The target was a WYL domain-containing protein from Bacillaceae.

Target sequence: MTNLLMRCIQERAAIEMIYLSEKGVISHRLITPYSFDGKLITAYCAVRKQIRTFELKNILSVQFRFLPS

Starting antibody Fv, with VH and VL each numbered sequentially: VH: EVQLVESGAEVKKPGSSVKVSCKASGGSFSNHLYSWVRQAPGQGLEWMGRIFPSRGITRYAQKFQGRVTITADESTSTAYMELSSLRSEDTAVYYCARHKIVPLLIFIAYWGQGTTVTVSS VL: QSALTQPASVSGSLGQSVTISCTGTSSDVGRYFFVSWYQQHPGKAPNLMIYDTNRASGVSNRFSGSKSGNTASLTISGLQAEDEADYYCSSLGSDFNEVFGGGTKLTVL

Structure prediction before any mutation:
Amino acid sequence: MTNLLMRCIQERAAIEMIYLSEKGVISHRLITPYSFDGKLITAYCAVRKQIRTFELKNILSVQFRFLPS
Amino acid sequence: EVQLVESGAEVKKPGSSVKVSCKASGGSFSNHLYSWVRQAPGQGLEWMGRIFPSRGITRYAQKFQGRVTITADESTSTAYMELSSLRSEDTAVYYCARHKIVPLLIFIAYWGQGTTVTVSS
Amino acid sequence: QSALTQPASVSGSLGQSVTISCTGTSSDVGRYFFVSWYQQHPGKAPNLMIYDTNRASGVSNRFSGSKSGNTASLTISGLQAEDEADYYCSSLGSDFNEVFGGGTKLTVL
């Protein structure tokens, strides 16, 4: 996952995911990651139109949306 | 094969509490989501809450907030649901259920056989 | 609070097809709307039939799921007597809690 995540950051590619918040909320998110510190992902959340942080351990499912060659 | 085995039927008095257990087998326990769903006689399915055991993260339906406590014991692969301040309206079958996750879909996939709880004076 | 609306009952004759609808609120449209479908025989636990538009393992190809907008549909073709049961749809609601439809009783004539 980390190698694909770093590629997403470099390419400004989106991630579609199922995320579990600390309050137990399961949500489907579309994010564009900017950085990753080994624990937290800082990303633009399209639905919220704001930058958010996401804990890697709370991602339940992910699909990387790389751009065509 | 995933199996969920619930504890036996219970008869309770109003005002008391009940704690139902659900032992999971057929895979990792801690990395799956477990829900509790009840069904009153002749009625539909009603979601009560869920737990993610590896993080200890819980979520409760508003209707049960304050009366329900969902816990898990990773060492025994067992989830628990405790409902307090029981009323006759809490008479129901209580199901434990496990979610399945496929890419970008999450849904209840496996069900226990249910535990009948009868609340009567 | 989201709701999933199902008809209370449907019926069909042996060998025919029936469709059971499940409609979410408009607030669920344009995100990740999908439902799962469960069959429940009297005195038994629910059993997963369909997740989104996919059949669960071991489920007959007479069962199919489809969706359009905020409505999902379960279609049962070649009705058999054992298809007589209660059917529930389920999804995440707008509050991100699980929600079940009210259930649909299928009668096979």
């Amino acid at each position: 996952m980390t190698n694909l995540l770093m590629r997403c950051i470099q390419e400004r590619a989106a991630i579609e995911m199922i995320y579990l918040s600390e309050k137990g909320v399961i949500s489907h998110r579309l994010i564009t990651p900017y950085s990753f510190d080994g624990k937290l992902i800082t990303a633009y959340c399209a639905v919220r139109k704001q930058i958010r942080t996401f804990e890697l351990k709370n991602i339940l499912s992910v699909q990387f949306r790389f751009l065509p060659s | 094969e995933v199996q969920l085995v619930e504890s036996g039927a219970e008869v309770k008095k109003p005002g008391s509490s009940v704690k139902v257990s659900c032992k999971a087998s057929g895979g990792s326990f801690s990395n799956h989501l477990y829900s509790w769903v009840r069904q009153a006689p002749g009625q539909g399915l009603e979601w009560m809450g869920r737990i993610f055991p590896s993080r200890g993260i819980t979520r409760y339906a508003q209707k049960f907030q304050g009366r329900v406590t969902i816990t898990a014991d990773e060492s025994t692969s067992t989830a628990y649901m405790e409902l307090s301040s029981l009323r006759s309206e809490d008479t129901a079958v209580y199901y434990c259920a496990r979610h399945k996750i496929v890419p970008l879909l999450i849904f209840i996939a496996y069900w226990g056989q249910g535990t009948t709880v009868t609340v009567s004076s | 609070q989201s709701a999933l609306t199902q008809p209370a009952s449907v019926s069909g004759s042996l060998g025919q097809s029936v469709t059971i609808s499940c409609t979410g609120t408009s607030s669920d449209v344009g995100r990740y709307f999908f439902v799962s479908w469960y069959q429940q025989h009297p005195g038994k636990a629910p059993n997963l039939m369909i997740y989104d538009t996919n059949r669960a393992s071991g489920v007959s190809n007479r069962f199919s799921g489809s969706k359009s907008g905020n409505t999902a549909s379960l279609t049962i073709s070649g009705l058999q007597a054992e298809d007589e049961a209660d059917y529930y749809c389920s999804s995440l609601g707008s509050d991100f809690n699980e929600v079940f439809g009210g259930g649909t009783k299928l009668t096979v004539l």

All structures and binding outcomes here were predicted by computation, and none was measured.

In the first round, the VH L33T/R55L variant seemed, by prediction, to bind less strongly than the starting design, which remained the incumbent. VH Arg55, in CDR-H2, had formed salt bridges with target Glu22 and Glu55, while VH Leu33 only grazed the surface. Leucine could not pair with those charges, but the variant had no reliable pose and neither replacement could be blamed alone.

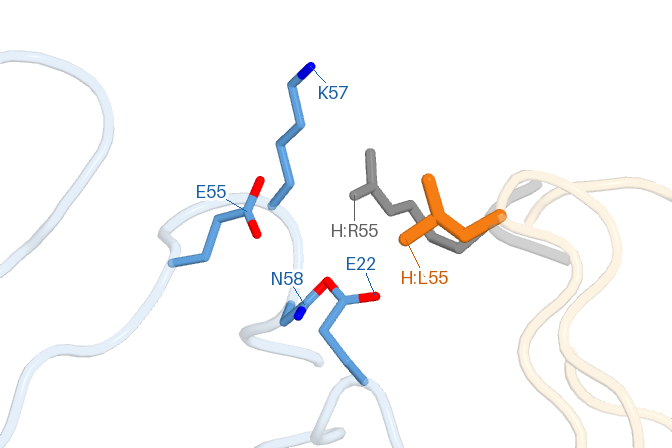
VH R55L, laid onto the earlier pose near target Glu22 and Glu55, with the old side chain gray, the new one orange and target residues blue. Only one of the repeated predictions is pictured each time, with dashes for its possible hydrogen bonds; some don't hold up in repeat predictions, and the text doesn't count them.

Variant VH F52Y with VL F34Y behaved as an improved binder in the model and became the incumbent. VH Tyr52 lay against target Leu20 and Leu60, as phenylalanine had. VL Tyr34 reached target His28, where its predecessor had made no lasting contact, and the VH Leu104 backbone gained a hydrogen bond to that histidine. Better engagement of His28 may explain the pair's advantage.

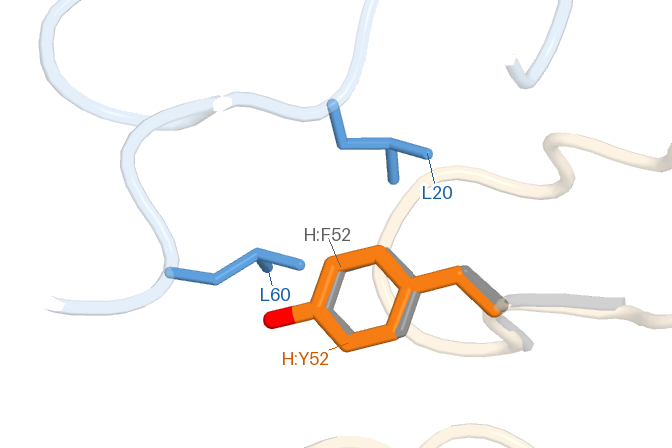
VH F52Y beside target Leu20 and Leu60.

Swapped into the incumbent, VH I57K/V102I/L104Q greatly impaired predicted binding and left no dependable pose. VH Ile57 had rested on target Leu20 and Glu22, and VH Leu104, in CDR-H3, on Glu16, Met17 and Gln63. Making both side chains polar probably mattered more than the conservative replacement of the peripheral VH Val102.

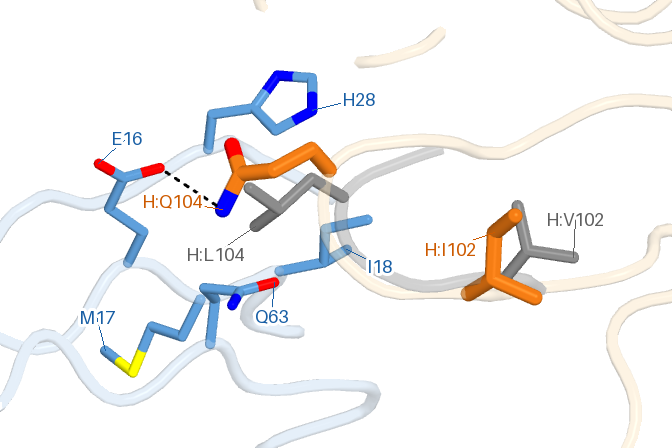
VH V102I/L104Q near target Glu16, Met17, Ile18 and Gln63.

For VH Y52N/R55S with VL Y32V, predicted binding deteriorated relative to the incumbent. This round removed the ring covering target Leu20 and Leu60, the salt bridges to Glu22 and Glu55, and the VL tyrosine that hydrogen-bonded to Glu16 and touched His28. The new side chains could not be placed with confidence.

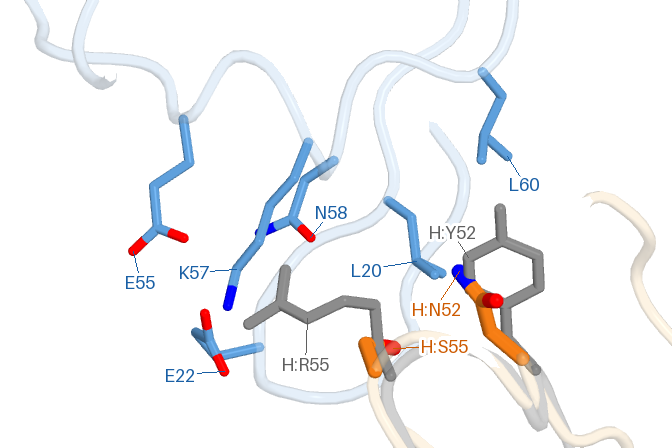
VH Y52N/R55S near target Leu20, Glu22, Glu55 and Leu60.

Computed against the incumbent, VH R50V/R55N/V102Q was negative for binding. VH Arg50 had hydrogen-bonded to the target's Gly24 backbone and leaned on Ile26, and the shorter valine did neither. VH Asn55 kept a hydrogen bond to target Asn58 but surrendered the salt bridges. A new backbone bond from VH Gln102 to target Ser61 apparently did not compensate.

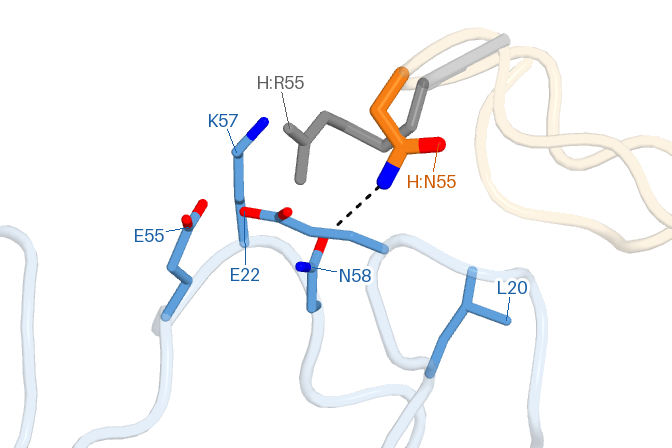
VH R55N near target Glu22, Glu55 and Asn58.

It seemed from the model that VH I101L/V102Y with VL Y32S bound about as strongly as the incumbent, which stayed. VH Leu101 extended isoleucine's contact with target Leu60 to Ile18 and Ser61, and the VH Pro103 backbone bonded to Ser61, though VH Tyr102 found no steady partner. These gains may have offset the loss of VL Tyr32 from target Glu16 and His28.

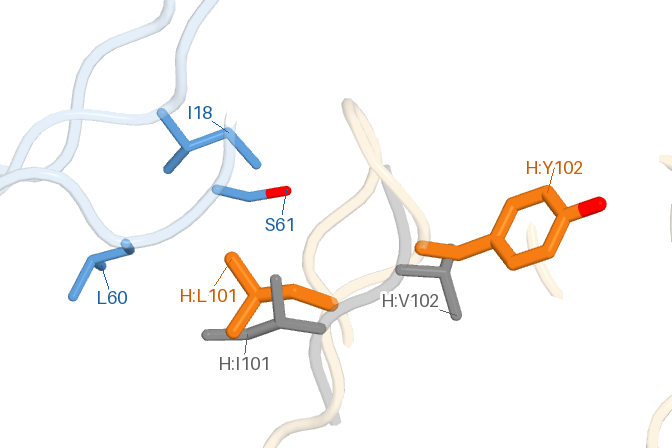
VH I101L/V102Y beside target Ile18, Leu60 and Ser61.

Variant VH I57N behaved as a severely compromised binder in the prediction, with no trustworthy pose. Asparagine is close to isoleucine in size but polar, so this lone replacement suggested that target Leu20 and the neighbouring Glu22, presumably through its aliphatic portion, needed a nonpolar partner.

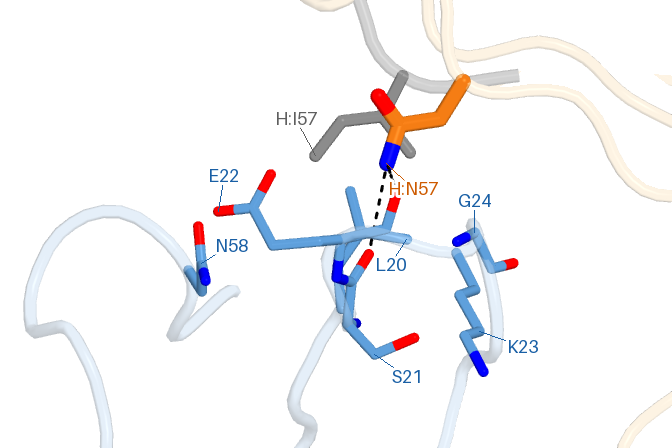
VH I57N beside the target stretch from Leu20 to Gly24.

Introduced into the incumbent, VH P103G boosted predicted binding and was carried forward. Proline had only brushed target Ser61, whereas glycine made a backbone hydrogen bond with it. Removing the proline ring freed an amide and loosened the backbone, which plausibly let CDR-H3 settle against the target strand.

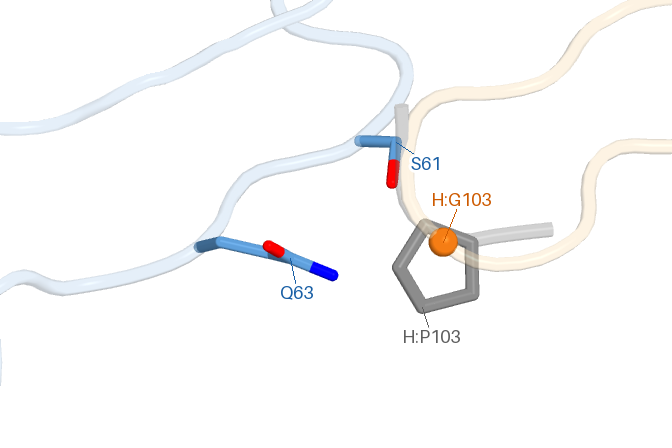
VH P103G near target Ser61 and Gln63.

With VH L33H/R59E, modelled binding deteriorated relative to the new incumbent. VH Leu33 had by then settled on target Ile26, which histidine merely skimmed. VH Glu59 stayed against target Gly24 and Val25 but lost arginine's hydrogen bond to the Lys23 backbone, as expected of a side chain lacking a donor. The salt bridge from VH Arg55 to target Glu55 also disappeared.

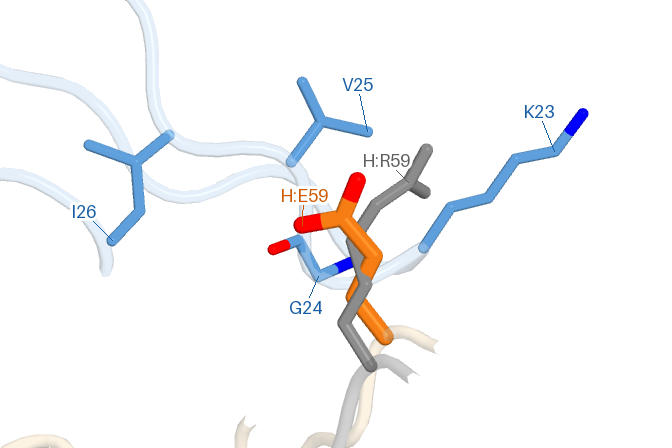
VH R59E beside target Lys23, Gly24 and Val25.

The computed outcome for VH L104D against the incumbent was negative for binding. The backbone bond to target His28 survived, but leucine's packing against Glu16, Met17 and Gln63 was gone. Aspartate was probably too short and polar for this surface, and its charge may have been unwelcome near Glu16.

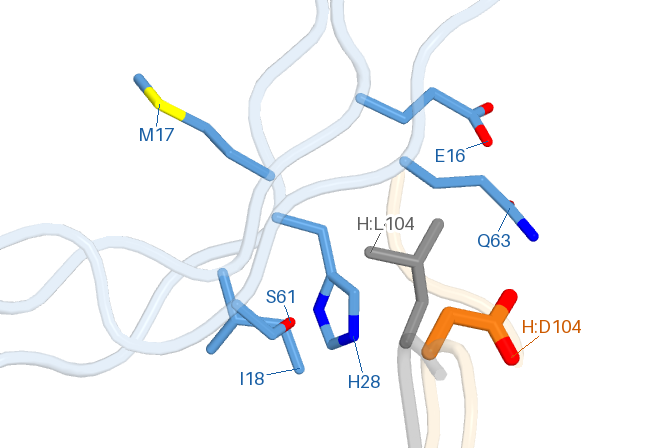
VH L104D near target Glu16, Met17, His28 and Gln63.

The variant combining VH I106Q and VL R31N seemed, in the model, to bind far less strongly than the incumbent, and no pose was convincing. VH Ile106 had packed against target Ile18 and Ile26, whereas VL Arg31 scarcely reached Glu16 and His28. An amide facing the isoleucines was the likelier cause, although it was not tested alone.

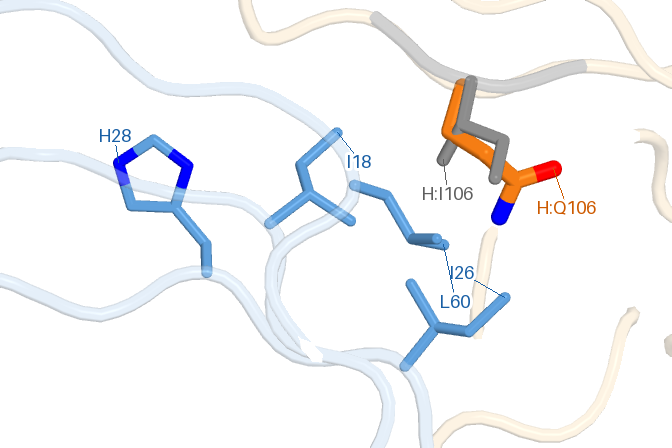
VH I106Q beside target Ile18 and Ile26.

Variant VH Y34L/I57A with VL R31Y behaved as a weaker predicted binder than the incumbent. VH Ala57 hardly reached target Leu20 and no longer met Glu22, consistent with a need for nonpolar bulk. Neither of the other new residues held a contact, and several interactions lapsed elsewhere, including that of VL Tyr34 with target His28.

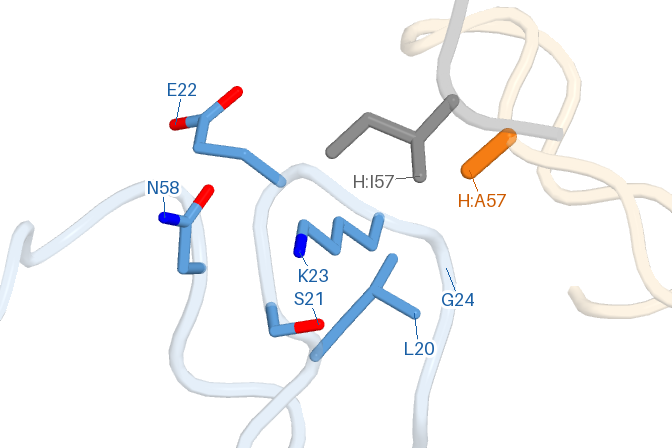
VH I57A near target Leu20, Glu22 and Gly24.

Swapped into the incumbent, VH L104M with VL G93D/F96G boosted modelled binding, and all three replacements were kept. VH Met104 retained leucine's contacts and added target Ile18, Ser61 and Val62. VL position 93 remained without a steady contact, and VL Gly96 gave up phenylalanine's packing on target Val25 and Ser27. The longer, flexible methionine offered a plausible explanation, though this round did not isolate it.

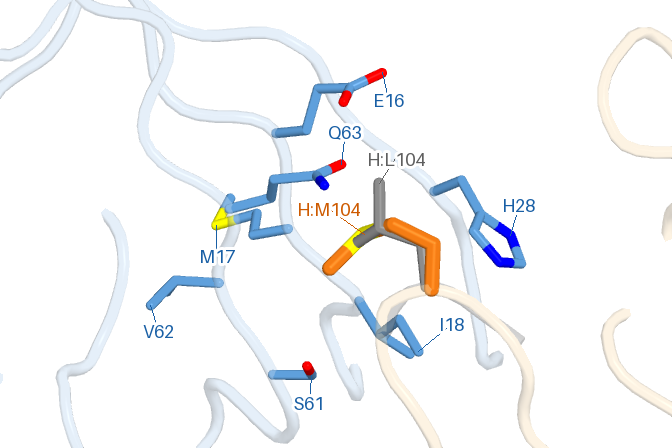
VH L104M among target Glu16 to Ile18 and Ser61 to Gln63.

For VH R50I/Y52I/M104H, predicted binding deteriorated sharply relative to this incumbent. VH His104 hydrogen-bonded to target Glu16 and still touched Gln63, but lost the rest of methionine's contacts. VH Ile50 could not bond to target Gly24, and VH Ile52 exchanged target Leu60 for Ile26. Losses in both CDR-H2 and CDR-H3 probably added up.

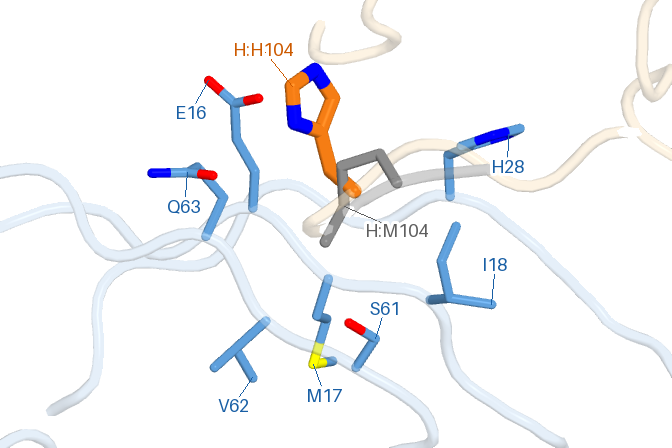
VH M104H near target Glu16, Ile18, His28 and Gln63.

Computed against the incumbent, VH Y52F/R59S/I106L was flat for binding and was not adopted. VH Phe52 covered target Leu20 and Leu60 as tyrosine had, suggesting that the ring mattered more than the hydroxyl. VH Ser59 lost the bond to target Lys23, and VH Leu106 kept Ile26 but not Ile18. New packing elsewhere, such as VH Leu33 on target Leu60, may have compensated.

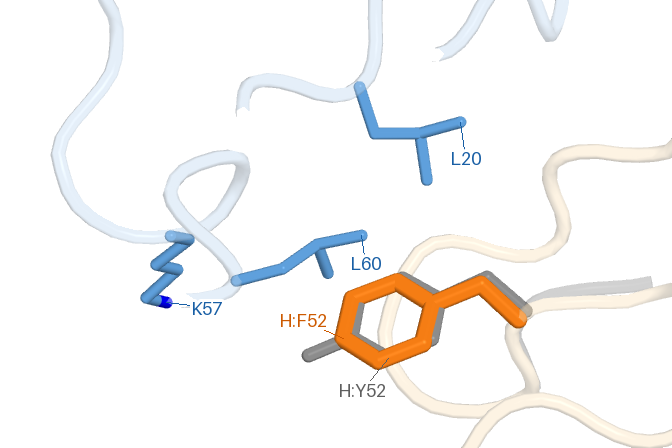
VH Y52F beside target Leu20, Lys57 and Leu60.

It seemed from the prediction that VH R55L/I57P with VL Y32R bound about as strongly as the incumbent, which was retained. VH Leu55 lost the salt bridges but lay against target Lys57 and Asn58, removing a positive charge from beside the lysine. VH Pro57 preserved the packing on target Leu20 and Glu22. VL Arg32 traded tyrosine's contacts for a salt bridge to target Glu16, although it approached the like-charged Arg65. The electrostatic gains and losses may have cancelled.

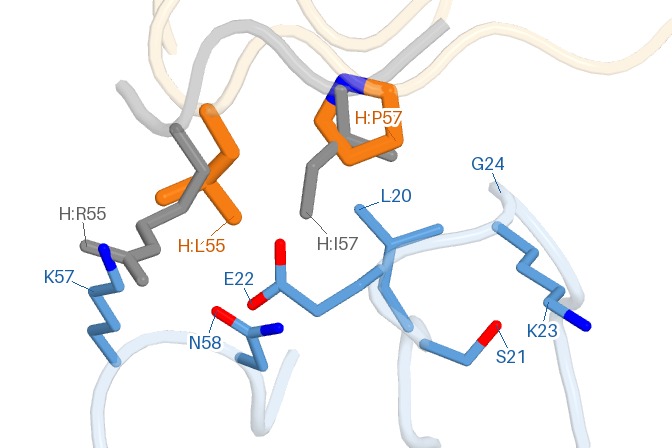
VH R55L/I57P near target Leu20, Glu22, Lys57 and Asn58.

Variant VH I57S/M104L behaved in the model as a compromised binder beside the incumbent. The small, polar VH Ser57 only grazed target Leu20 and Gly24, while VH Leu104 fell short of target Ile18, Ser61 and Val62. Either loss of packing could have contributed.

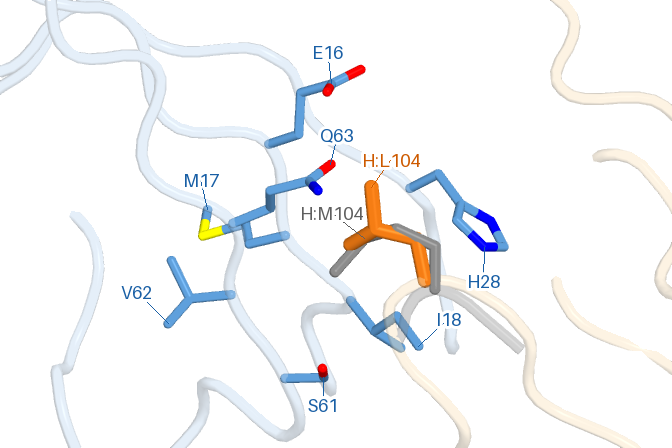
VH M104L near target Met17, Ile18, Ser61 and Val62.

Placed in the incumbent, VH R55K with VL R31Y did not appreciably alter predicted binding and was not carried forward. Of arginine's contacts, VH Lys55 kept only the salt bridge to target Glu55. VL Tyr31 rested on target His28, which its predecessor had merely brushed, perhaps making up the difference.

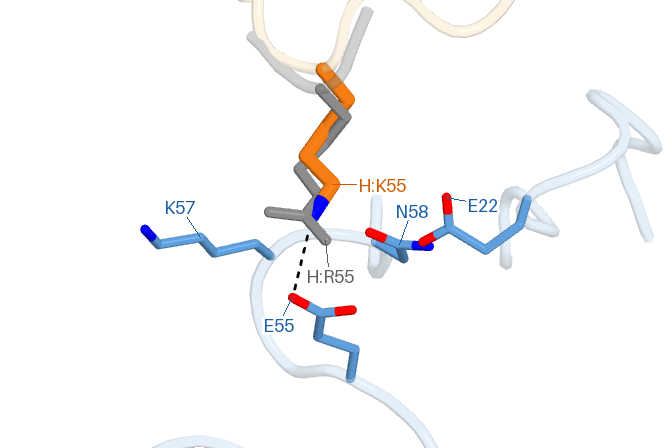
VH R55K near target Glu22, Glu55, Lys57 and Asn58.

The best design overall carried VH F52Y/P103G/L104M and VL F34Y/G93D/F96G. It was predicted to bind far better than the start, with an interface modelled at moderate confidence.

Final sequence: VH: EVQLVESGAEVKKPGSSVKVSCKASGGSFSNHLYSWVRQAPGQGLEWMGRIYPSRGITRYAQKFQGRVTITADESTSTAYMELSSLRSEDTAVYYCARHKIVGMLIFIAYWGQGTTVTVSS VL: QSALTQPASVSGSLGQSVTISCTGTSSDVGRYFYVSWYQQHPGKAPNLMIYDTNRASGVSNRFSGSKSGNTASLTISGLQAEDEADYYCSSLDSDGNEVFGGGTKLTVL

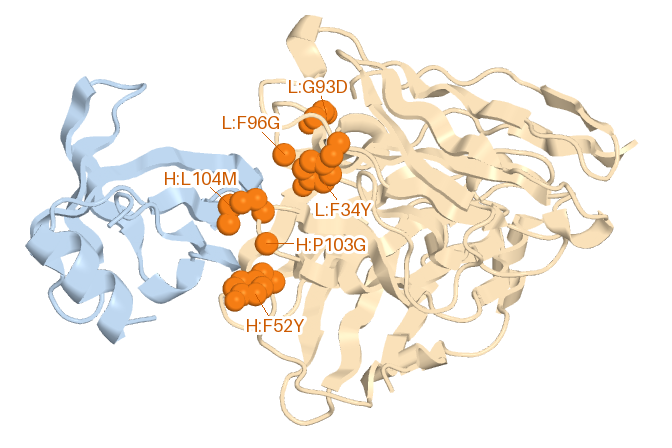
The final complex, with the target pale blue, the binder pale orange and side chains that differ from the start as orange spheres.

The predictions favored nonpolar cover for the target's strand residues Ile18, Leu20, Ile26 and Leu60. This came from an aromatic ring at VH 52, isoleucine at VH 57 (proline was tolerated in one combination), and isoleucine or leucine at VH 101 and 106. In CDR-H3, glycine was favored at VH 103, and methionine at VH 104 reached furthest across the strands. Around this core, VH Arg50 bonded to the target backbone, and tyrosines at VL 32 and 34 engaged target His28. VH Arg55 paired with the target's glutamates, though lysine or leucine was accommodated alongside other replacements. The clearest choices to avoid were asparagine at VH 57 and aspartate at VH 104. Combined replacements also argued, less directly, against small or charged residues at VH 57, polar ones at VH 104 and 106, and loss of VH Arg50 or the ring at VH 52.